Researcher: The target is a ubiquitin-like domain-containing protein from an unclassified Paenibacillus, possibly just one domain of it. The site spans a helix, the loop after it and neighbouring strands. The binder is an antibody Fv, numbered sequentially along each chain.

Target: MQSAIITFIINSGQTETVQDLEISLGITLKQLLVLLQTAYLLPEQHQFKCEFSATGEEWNSLEDGEMLSNVIFGDGSLIRIILI

Starting design: VH: QVQLVQSGGEVKKPGASVKVSCKASGYTLTDYALSWVRQAPGQGLEWMGWIKPKFGETNYEQKFQGRVTMTTDTSTGTAYMELRSLTSDDTAVYYCARIPNRSGGRLTLGYLDVWGQGTTVTVSS VL: DIQLTQSPDSLAVSLGERATINCKSSQSLYHPDIYRILLAWYQQKPGQPPKLLIYWASKRASGVPDRFSGSGSGTDFTLTISSLQAEDVAVYYCQQNYGKEITFGGGTKVDIK

Co-folded model of the target and the binder:
């Protein structure tokens, strides 16, 4: 069982919110998106483009089926979510 | 001080509509989901639905689909629940209640932390 | 839908004695992604709105006296009042929010014997 503090950058086109959340790494991106929707941090009826970065300098695509533990190894990683 | 202050009691005839207001103070209405819950005399609590004002999303319990509309006015920080086609079975106290979503960097789910004082709606011929 | 069954329907307890209220869920309320049990307990005194007592099955809300405690996991939950006081006369409800819908138990009325 492993968790990390992840910086979420959520961009809706008009606004951008940034917040740190402690998240289990034993879930997929799809499960994470559902959790954020349930917690009222993402809209229920929407599509998302997701990217991750260890430092904020280089960004890579993050796919629905990707287990977070495969790409995130500790605190301070960032996930950018763009509402499309 | 986080508070939810509801509009005053109402007496309605069958077939009418009622619109109950719930004014948020001490927090920003659009930051939290809000549930509506009712309680008929001598009965338990019955969930009616929730609204997520930031995204304009609602989820209504099946019993109320087609008869209930939940809305917000962000300029006044006020939520509304309108129930149409009233019958005597709709006589109840109607509550709004807040659903928190995070505290201290952790997600918070699954409970109603602040409740309005209740609005009594009586439906009689 | 997730059904919550409370027992007993009513309960009379002498002042200073223990009151025990049970809530059974038709399915597990443990959310593995956030490591939380999504069950809450509310107190409702006559003429008042419900008041949050316990969330996540066992965590006391701010300002709730230590005599109130919650326990349980999976489908079986208990609210305990260790030493009943006069102001604890109320109806108590369990509530779940595991899914997108909220449901409540039927309530348990606690009176002084």
């Amino acid at each position: 069982m492993q968790s990390a503090i992840i910086t979420f950058i959520i961009n809706s086109g008009q606004t951008e919110t940034v917040q740190d959340l402690e998240i289990s790494l034993g879930i997929t991106l799809k499960q994470l998106l559902v959790l954020l929707q349930t917690a009222y941090l993402l809209p229920e009826q929407h599509q998302f483009k997701c990217e991750f970065s260890a430092t904020g300098e280089e960004w890579n695509s993050l796919e629905d089926g990707e287990m977070l533990s495969n790409v995130i190894f500790g605190d301070g990683s960032l996930i950018r979510i763009i509402l499309i | 001080q986080v508070q939810l202050v509801q509009s005053g009691g109402e007496v309605k005839k069958p077939g009418a509509s009622v619109k109950v207001s719930c004014k948020a103070s001490g927090y920003t209405l659009t930051d939290y989901a809000l549930s509506w819950v009712r309680q008929a005399p001598g009965q338990g609590l019955e969930w009616m639905g929730w609204i997520k004002p930031k995204f304009g999303e609602t989820n209504y319990e099946q019993k109320f689909q087609g008869r209930v509309t939940m809305t917000t006015d962000t300029s006044t920080g006020t939520a509304y629940m309108e129930l149409r086609s009233l019958t005597s079975d709709d006589t109840a106290v109607y509550y709004c209640a807040r659903i928190p979503n995070r505290s201290g960097g952790r997600l918070t789910l699954g409970y109603l932390d602040v409740w309005g004082q209740g609005t009594t709606v009586t439906v009689s011929s | 839908d997730i059904q919550l069954t409370q027992s007993p329907d009513s309960l009379a307890v002498s002042l200073g004695e223990r009151a025990t209220i049970n809530c059974k869920s038709s399915q597990s309320l443990y959310h593995p992604d956030i490591y939380r049990i999504l069950l809450a307990w509310y107190q409702q005194k006559p003429g008042q709105p419900p008041k949050l007592l316990i969330y996540w099955a066992s965590k006391r809300a701010s300002g709730v006296p230590d005599r109130f405690s919650g326990s349980g996991s999976g489908t079986d939950f208990t609210l305990t009042i260790s030493s009943l006081q006069a102001e604890d006369v109320a109806v108590y409800y369990c509530q779940q929010n595991y899914g997108k819908e909220i449901t409540f138990g039927g309530g348990t009325k606690v009176d002084i014997k």

Modeller: The structures are computed, and every outcome rests on a predicted rating of the interface rather than a measurement.

Researcher: Is heavy A33I+P53A tolerated without loss of predicted affinity?

Modeller: No, predicted affinity drops relative to the start. Heavy A33 in CDR-H1 grazes target Y40, and heavy P53 in CDR-H2 rests against it. The variant has no reliable pose. Crowding by isoleucine or loosening of the loop could be responsible, but this trial cannot separate them.

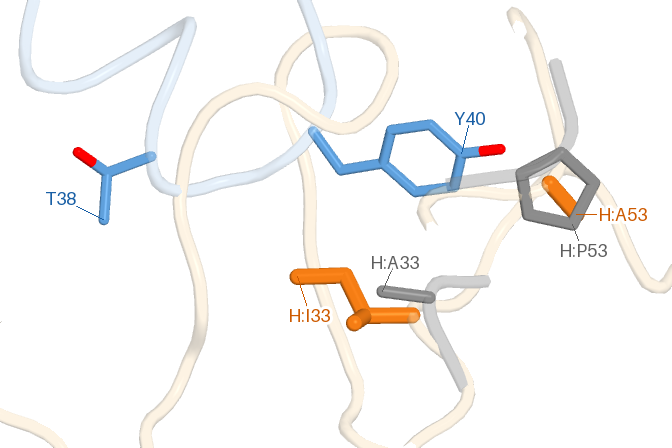
Heavy A33I+P53A is laid onto the earlier pose near target T38 and Y40, with old side chains gray, new ones orange and target residues blue. In every panel, a dashed line is a polar contact in that particular model; the discussion ignores those that don't recur across predictions.

Researcher: Does heavy F55P do anything to binding at all?

Modeller: Yes, it weakens predicted binding. This CDR-H2 phenylalanine lies across target Y40, L41, L42 and P43. With proline, the complex cannot be placed confidently, plausibly because a broad hydrophobic surface is gone and the backbone is constrained.

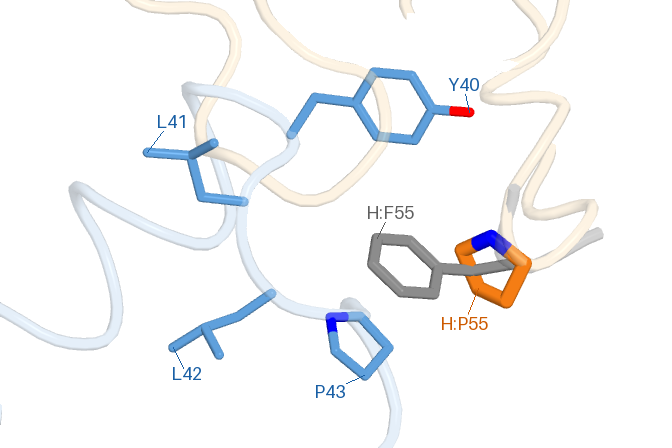
Heavy F55P is laid onto the earlier pose beside target Y40, L41, L42 and P43.

Researcher: Would the light K100G variant bind better or worse than the running best?

Modeller: Worse, by prediction. The CDR-L3 lysine forms a salt bridge with target E44. Glycine removes that charge and adds flexibility, either of which could explain why no dependable pose emerges.

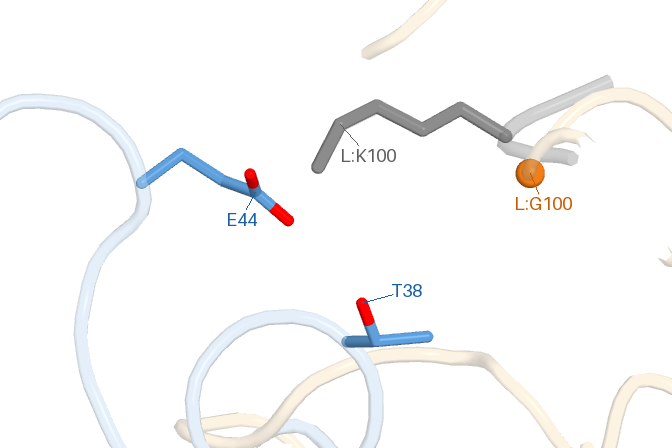
Light K100G is overlaid on the earlier pose near target T38 and E44.

Researcher: Describe the change in predicted affinity resulting from light N97D.

Modeller: Predicted affinity rises, making this the running best. The CDR-L3 asparagine has no stable contact, whereas aspartate touches and hydrogen-bonds to target Y40. A carboxylate is a good acceptor for a tyrosine hydroxyl, which may explain the gain.

The surroundings shift too. Heavy W50 meets target Y40, while heavy T30, P53 and K54 give up contacts with it. Heavy K54 gains a hydrogen bond to target T17, and heavy K52 gains one to the target L42 backbone.

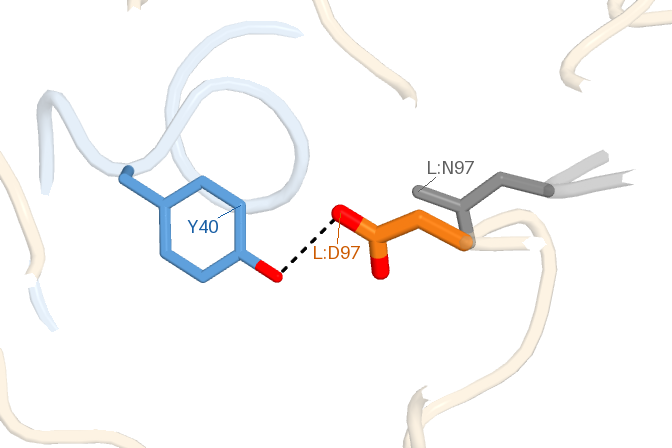
Light N97D is shown with target Y40.

Researcher: Does heavy K54S+R102L improve binding, or is it a liability?

Modeller: It's a predicted liability. In CDR-H2, the shorter serine loses lysine's hydrogen bond and packing with target T17. In CDR-H3, leucine lies against target L21 as arginine does. The lost contact suggests a cause, but neither mutation is isolated.

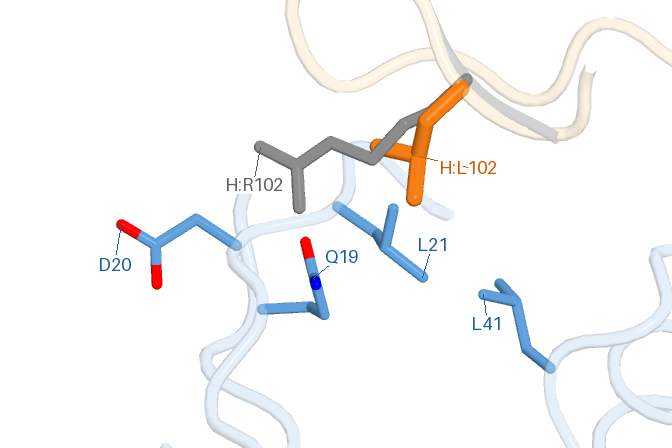
Heavy R102L is shown with target Q19, D20, L21 and L41.

Researcher: Is binding to the target worse or better with light I34L?

Modeller: Predicted binding is worse. The CDR-L1 isoleucine sits against target L35, and leucine leaves the pose uncertain. Both are hydrophobic and equal in size, so the branching may matter.

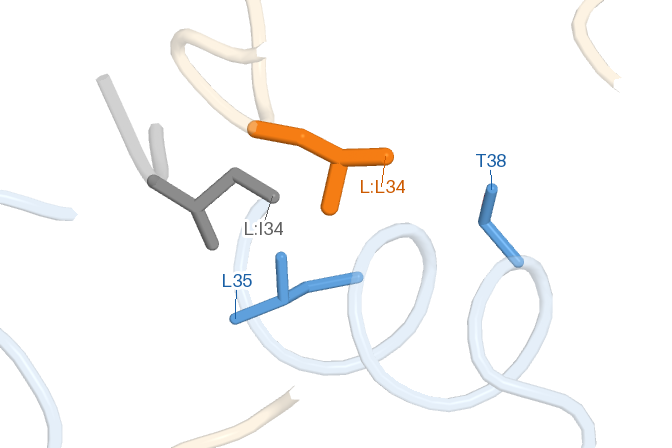
Light I34L is shown with target L35 and T38.

Researcher: Is heavy G105Q tolerated without loss of affinity?

Modeller: No, predicted affinity falls sharply. This CDR-H3 glycine makes a backbone-to-backbone hydrogen bond with target E22, and the variant has no trustworthy pose. A side chain may obstruct that close approach.

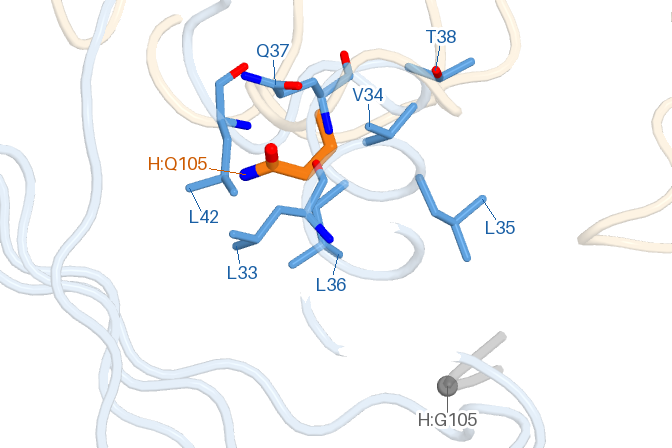
Heavy G105Q is laid onto the earlier pose, with target L33 through T38 and L42 drawn.

Researcher: Does heavy G105S do anything to binding?

Modeller: Yes, it greatly weakens predicted binding, again without a reliable pose. Since even small serine is costly, the pairing with target E22 probably needs glycine's minimal size or its unusual backbone angles.

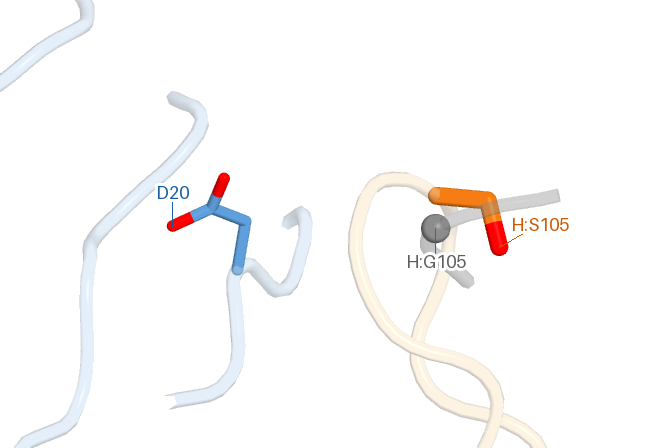
Heavy G105S is shown with target D20.

Researcher: Would the heavy K52I variant bind better or worse than the running best?

Modeller: Far better, by prediction, and it is carried forward. The CDR-H2 lysine touches target Y40, hydrogen-bonds to the backbones of target Q37 and L42, and pairs with target E44. Isoleucine keeps only the tyrosine contact. Meanwhile, light K100 picks up the bond to target Q37 and settles against target T38 and Y40. A nonpolar neighbour may suit the ring better than a charge that is costly to bury.

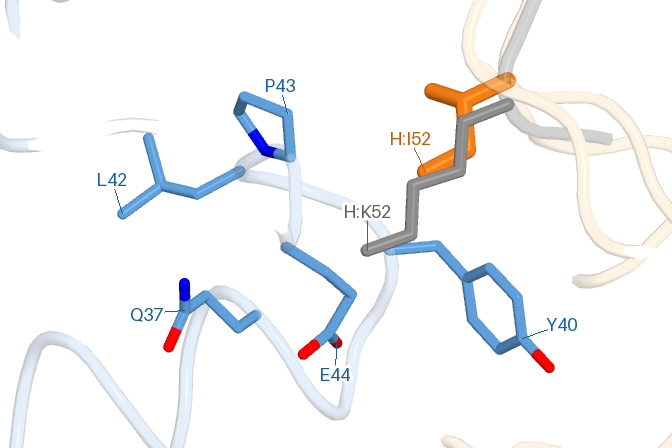
Heavy K52I is shown with target Q37, Y40, L42, P43 and E44.

Researcher: Describe the change in predicted affinity resulting from heavy F55L.

Modeller: Predicted affinity falls. Phenylalanine now reaches target S12, L41, L42, P43 and L83, of which leucine retains only L42 and P43. Heavy K54 also loses its bond to target T17, and light K100 its contact with target T38. Together with the proline result, this suggests the patch prefers a broad aromatic ring.

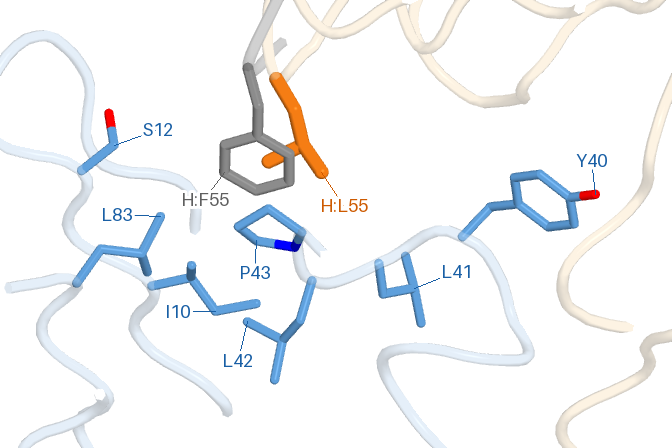
Heavy F55L is shown with target I10, S12, Y40 through P43, and L83.

Researcher: Does heavy R102P improve binding, or is it a liability?

Modeller: Neither; it's predicted to be about neutral, and the running best keeps arginine. Proline preserves the contact with target L21 and adds target Q19 and L41. Losses may offset this: heavy N101 leaves target L41, and light K100 leaves target Q37 and T38. Arginine's charge appears dispensable here.

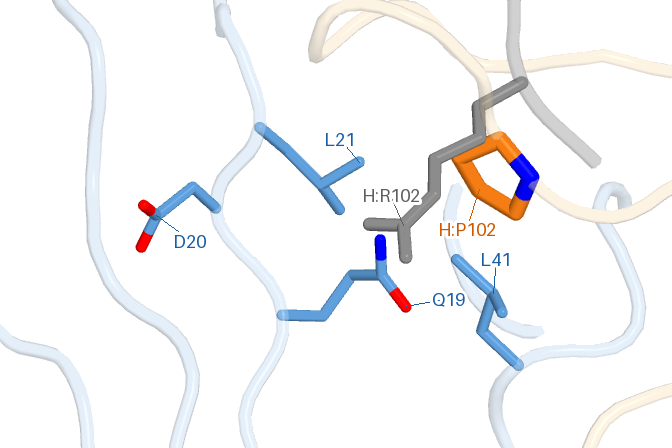
Heavy R102P is shown with target Q19, D20, L21 and L41.

Researcher: Is binding worse or better with heavy N101D + light H31N?

Modeller: Predicted binding is much worse. Heavy N101 in CDR-H3 rests on target L41, while light H31 in CDR-L1 only brushes target L35 and T38. A charge beside leucine could be unfavorable, but with paired mutations and an uncertain pose, the cause stays open.

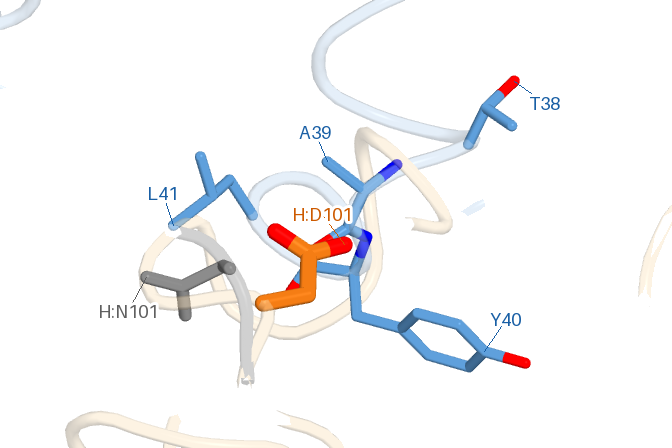
Heavy N101D is overlaid on the earlier pose near target T38, A39, Y40 and L41.

Researcher: Is heavy N101I tolerated without loss of affinity?

Modeller: No, the predicted loss is large. Isoleucine keeps the contact with target L41 and adds target Y40, and other binder residues gain contacts with target D20, L35 and Y40. However, light K100 loses its hold on target Q37, T38 and Y40. That rearrangement may contribute, though the contacts don't clearly explain so steep a drop.

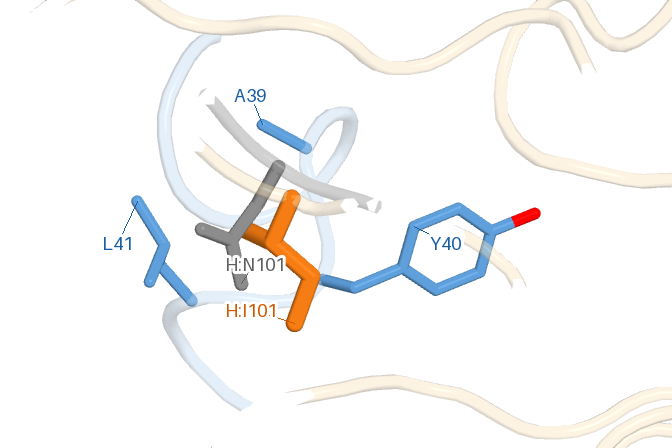
Heavy N101I is shown with target A39, Y40 and L41.

Researcher: Does heavy K54E+I99L do anything to binding at all?

Modeller: Yes, it weakens predicted binding severely. Glutamate still hydrogen-bonds to target T17 but lacks lysine's packing, and leucine in CDR-H3 touches target Y40 as isoleucine does. Light K100 again loses target Q37, T38 and Y40. The charge reversal, the altered shape beside the tyrosine, or both could be responsible.

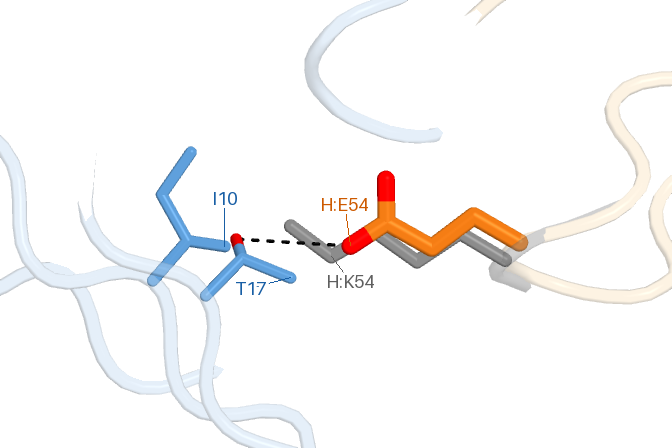
Heavy K54E is shown with target I10 and T17.

Researcher: Would the light Y35P+Y98F variant bind better or worse than the running best?

Modeller: Better, by prediction, and both mutations are kept. In CDR-L1, proline just reaches target L35, where tyrosine has no consistent contact in the running best. In CDR-L3, phenylalanine gives up a glancing contact with target T38. Heavy F55 also loses target S12, and light I34 loses target L35. These contacts don't explain the gain, and neither mutation can be credited alone.

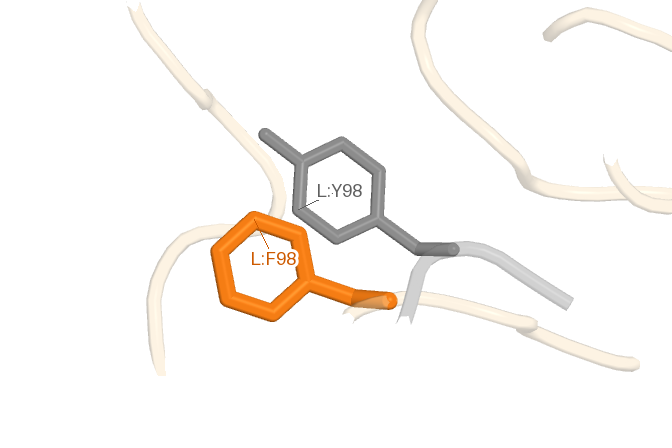
Light Y98F is shown with no target residue close enough to draw.

Researcher: Describe the change in predicted affinity resulting from light L38S.

Modeller: Predicted affinity falls. This CDR-L1 leucine only skims target T38, and serine makes no lasting contact. Heavy L109 also comes away from target A39, so the light-chain leucine may help support CDR-H3.

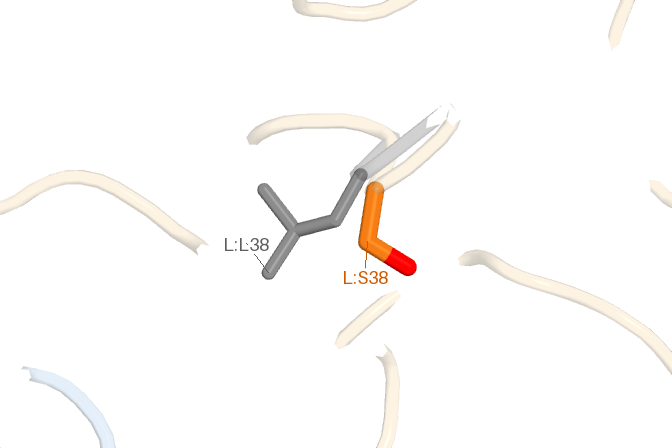
Light L38S is shown with the old binder laid onto the new pose and no target residue close enough to draw.

Researcher: Does light D97L improve binding, or is it a liability?

Modeller: It's a predicted liability. Leucine cannot make aspartate's hydrogen bond to target Y40 and only grazes target T38 and Y40, although light I34 regains target L35. This supports the inference that the position needs a strong hydrogen-bond acceptor.

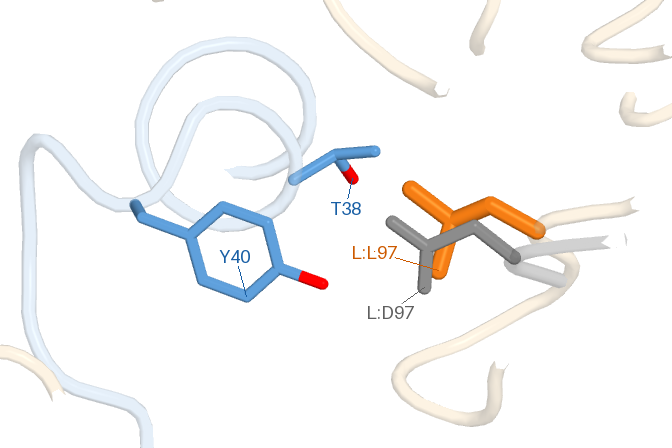
Light D97L is shown with target T38 and Y40.

Researcher: Which design is best overall?

Modeller: The one carrying heavy K52I and light Y35P+N97D+Y98F. It is predicted to bind far better than the start, with a confidently modelled interface.

Final design: VH: QVQLVQSGGEVKKPGASVKVSCKASGYTLTDYALSWVRQAPGQGLEWMGWIIPKFGETNYEQKFQGRVTMTTDTSTGTAYMELRSLTSDDTAVYYCARIPNRSGGRLTLGYLDVWGQGTTVTVSS VL: DIQLTQSPDSLAVSLGERATINCKSSQSLYHPDIPRILLAWYQQKPGQPPKLLIYWASKRASGVPDRFSGSGSGTDFTLTISSLQAEDVAVYYCQQDFGKEITFGGGTKVDIK

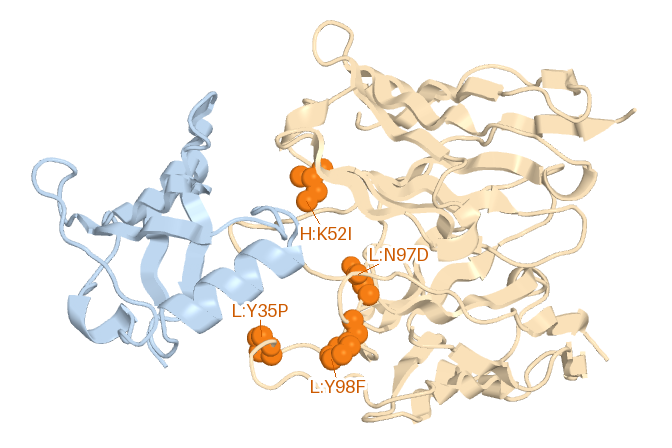
The final complex shows the target in pale blue and the binder in pale orange, with side chains that differ from the start as orange spheres.

Researcher: What does this target want from a binder?

Modeller: The predictions favor surrounding target Y40 with nonpolar side chains, here heavy A33, W50, I52 and I99, with aspartate at light 97 as its hydrogen-bond partner. They favor phenylalanine at heavy 55 over target L41, L42, P43 and L83, lysine at light 100 near target E44, and asparagine at heavy 101 beside target L41. Glycine is preferred at heavy 105 for backbone pairing with target E22. Heavy R106 also pairs with that glutamate, and heavy L107 and L109 cover the helix, though no trial tests those three.

The predictions disfavor a side chain at heavy 105, lysine at heavy 52, isoleucine at heavy 101, losing the aromatic ring at heavy 55, leucine at light 34 or 97, and serine at light 38. Changes at heavy 54 also look risky, though they appear only in pairs. Extra contacts alone do not ensure better predicted binding; the fit of each side chain's shape and polarity seems to matter more.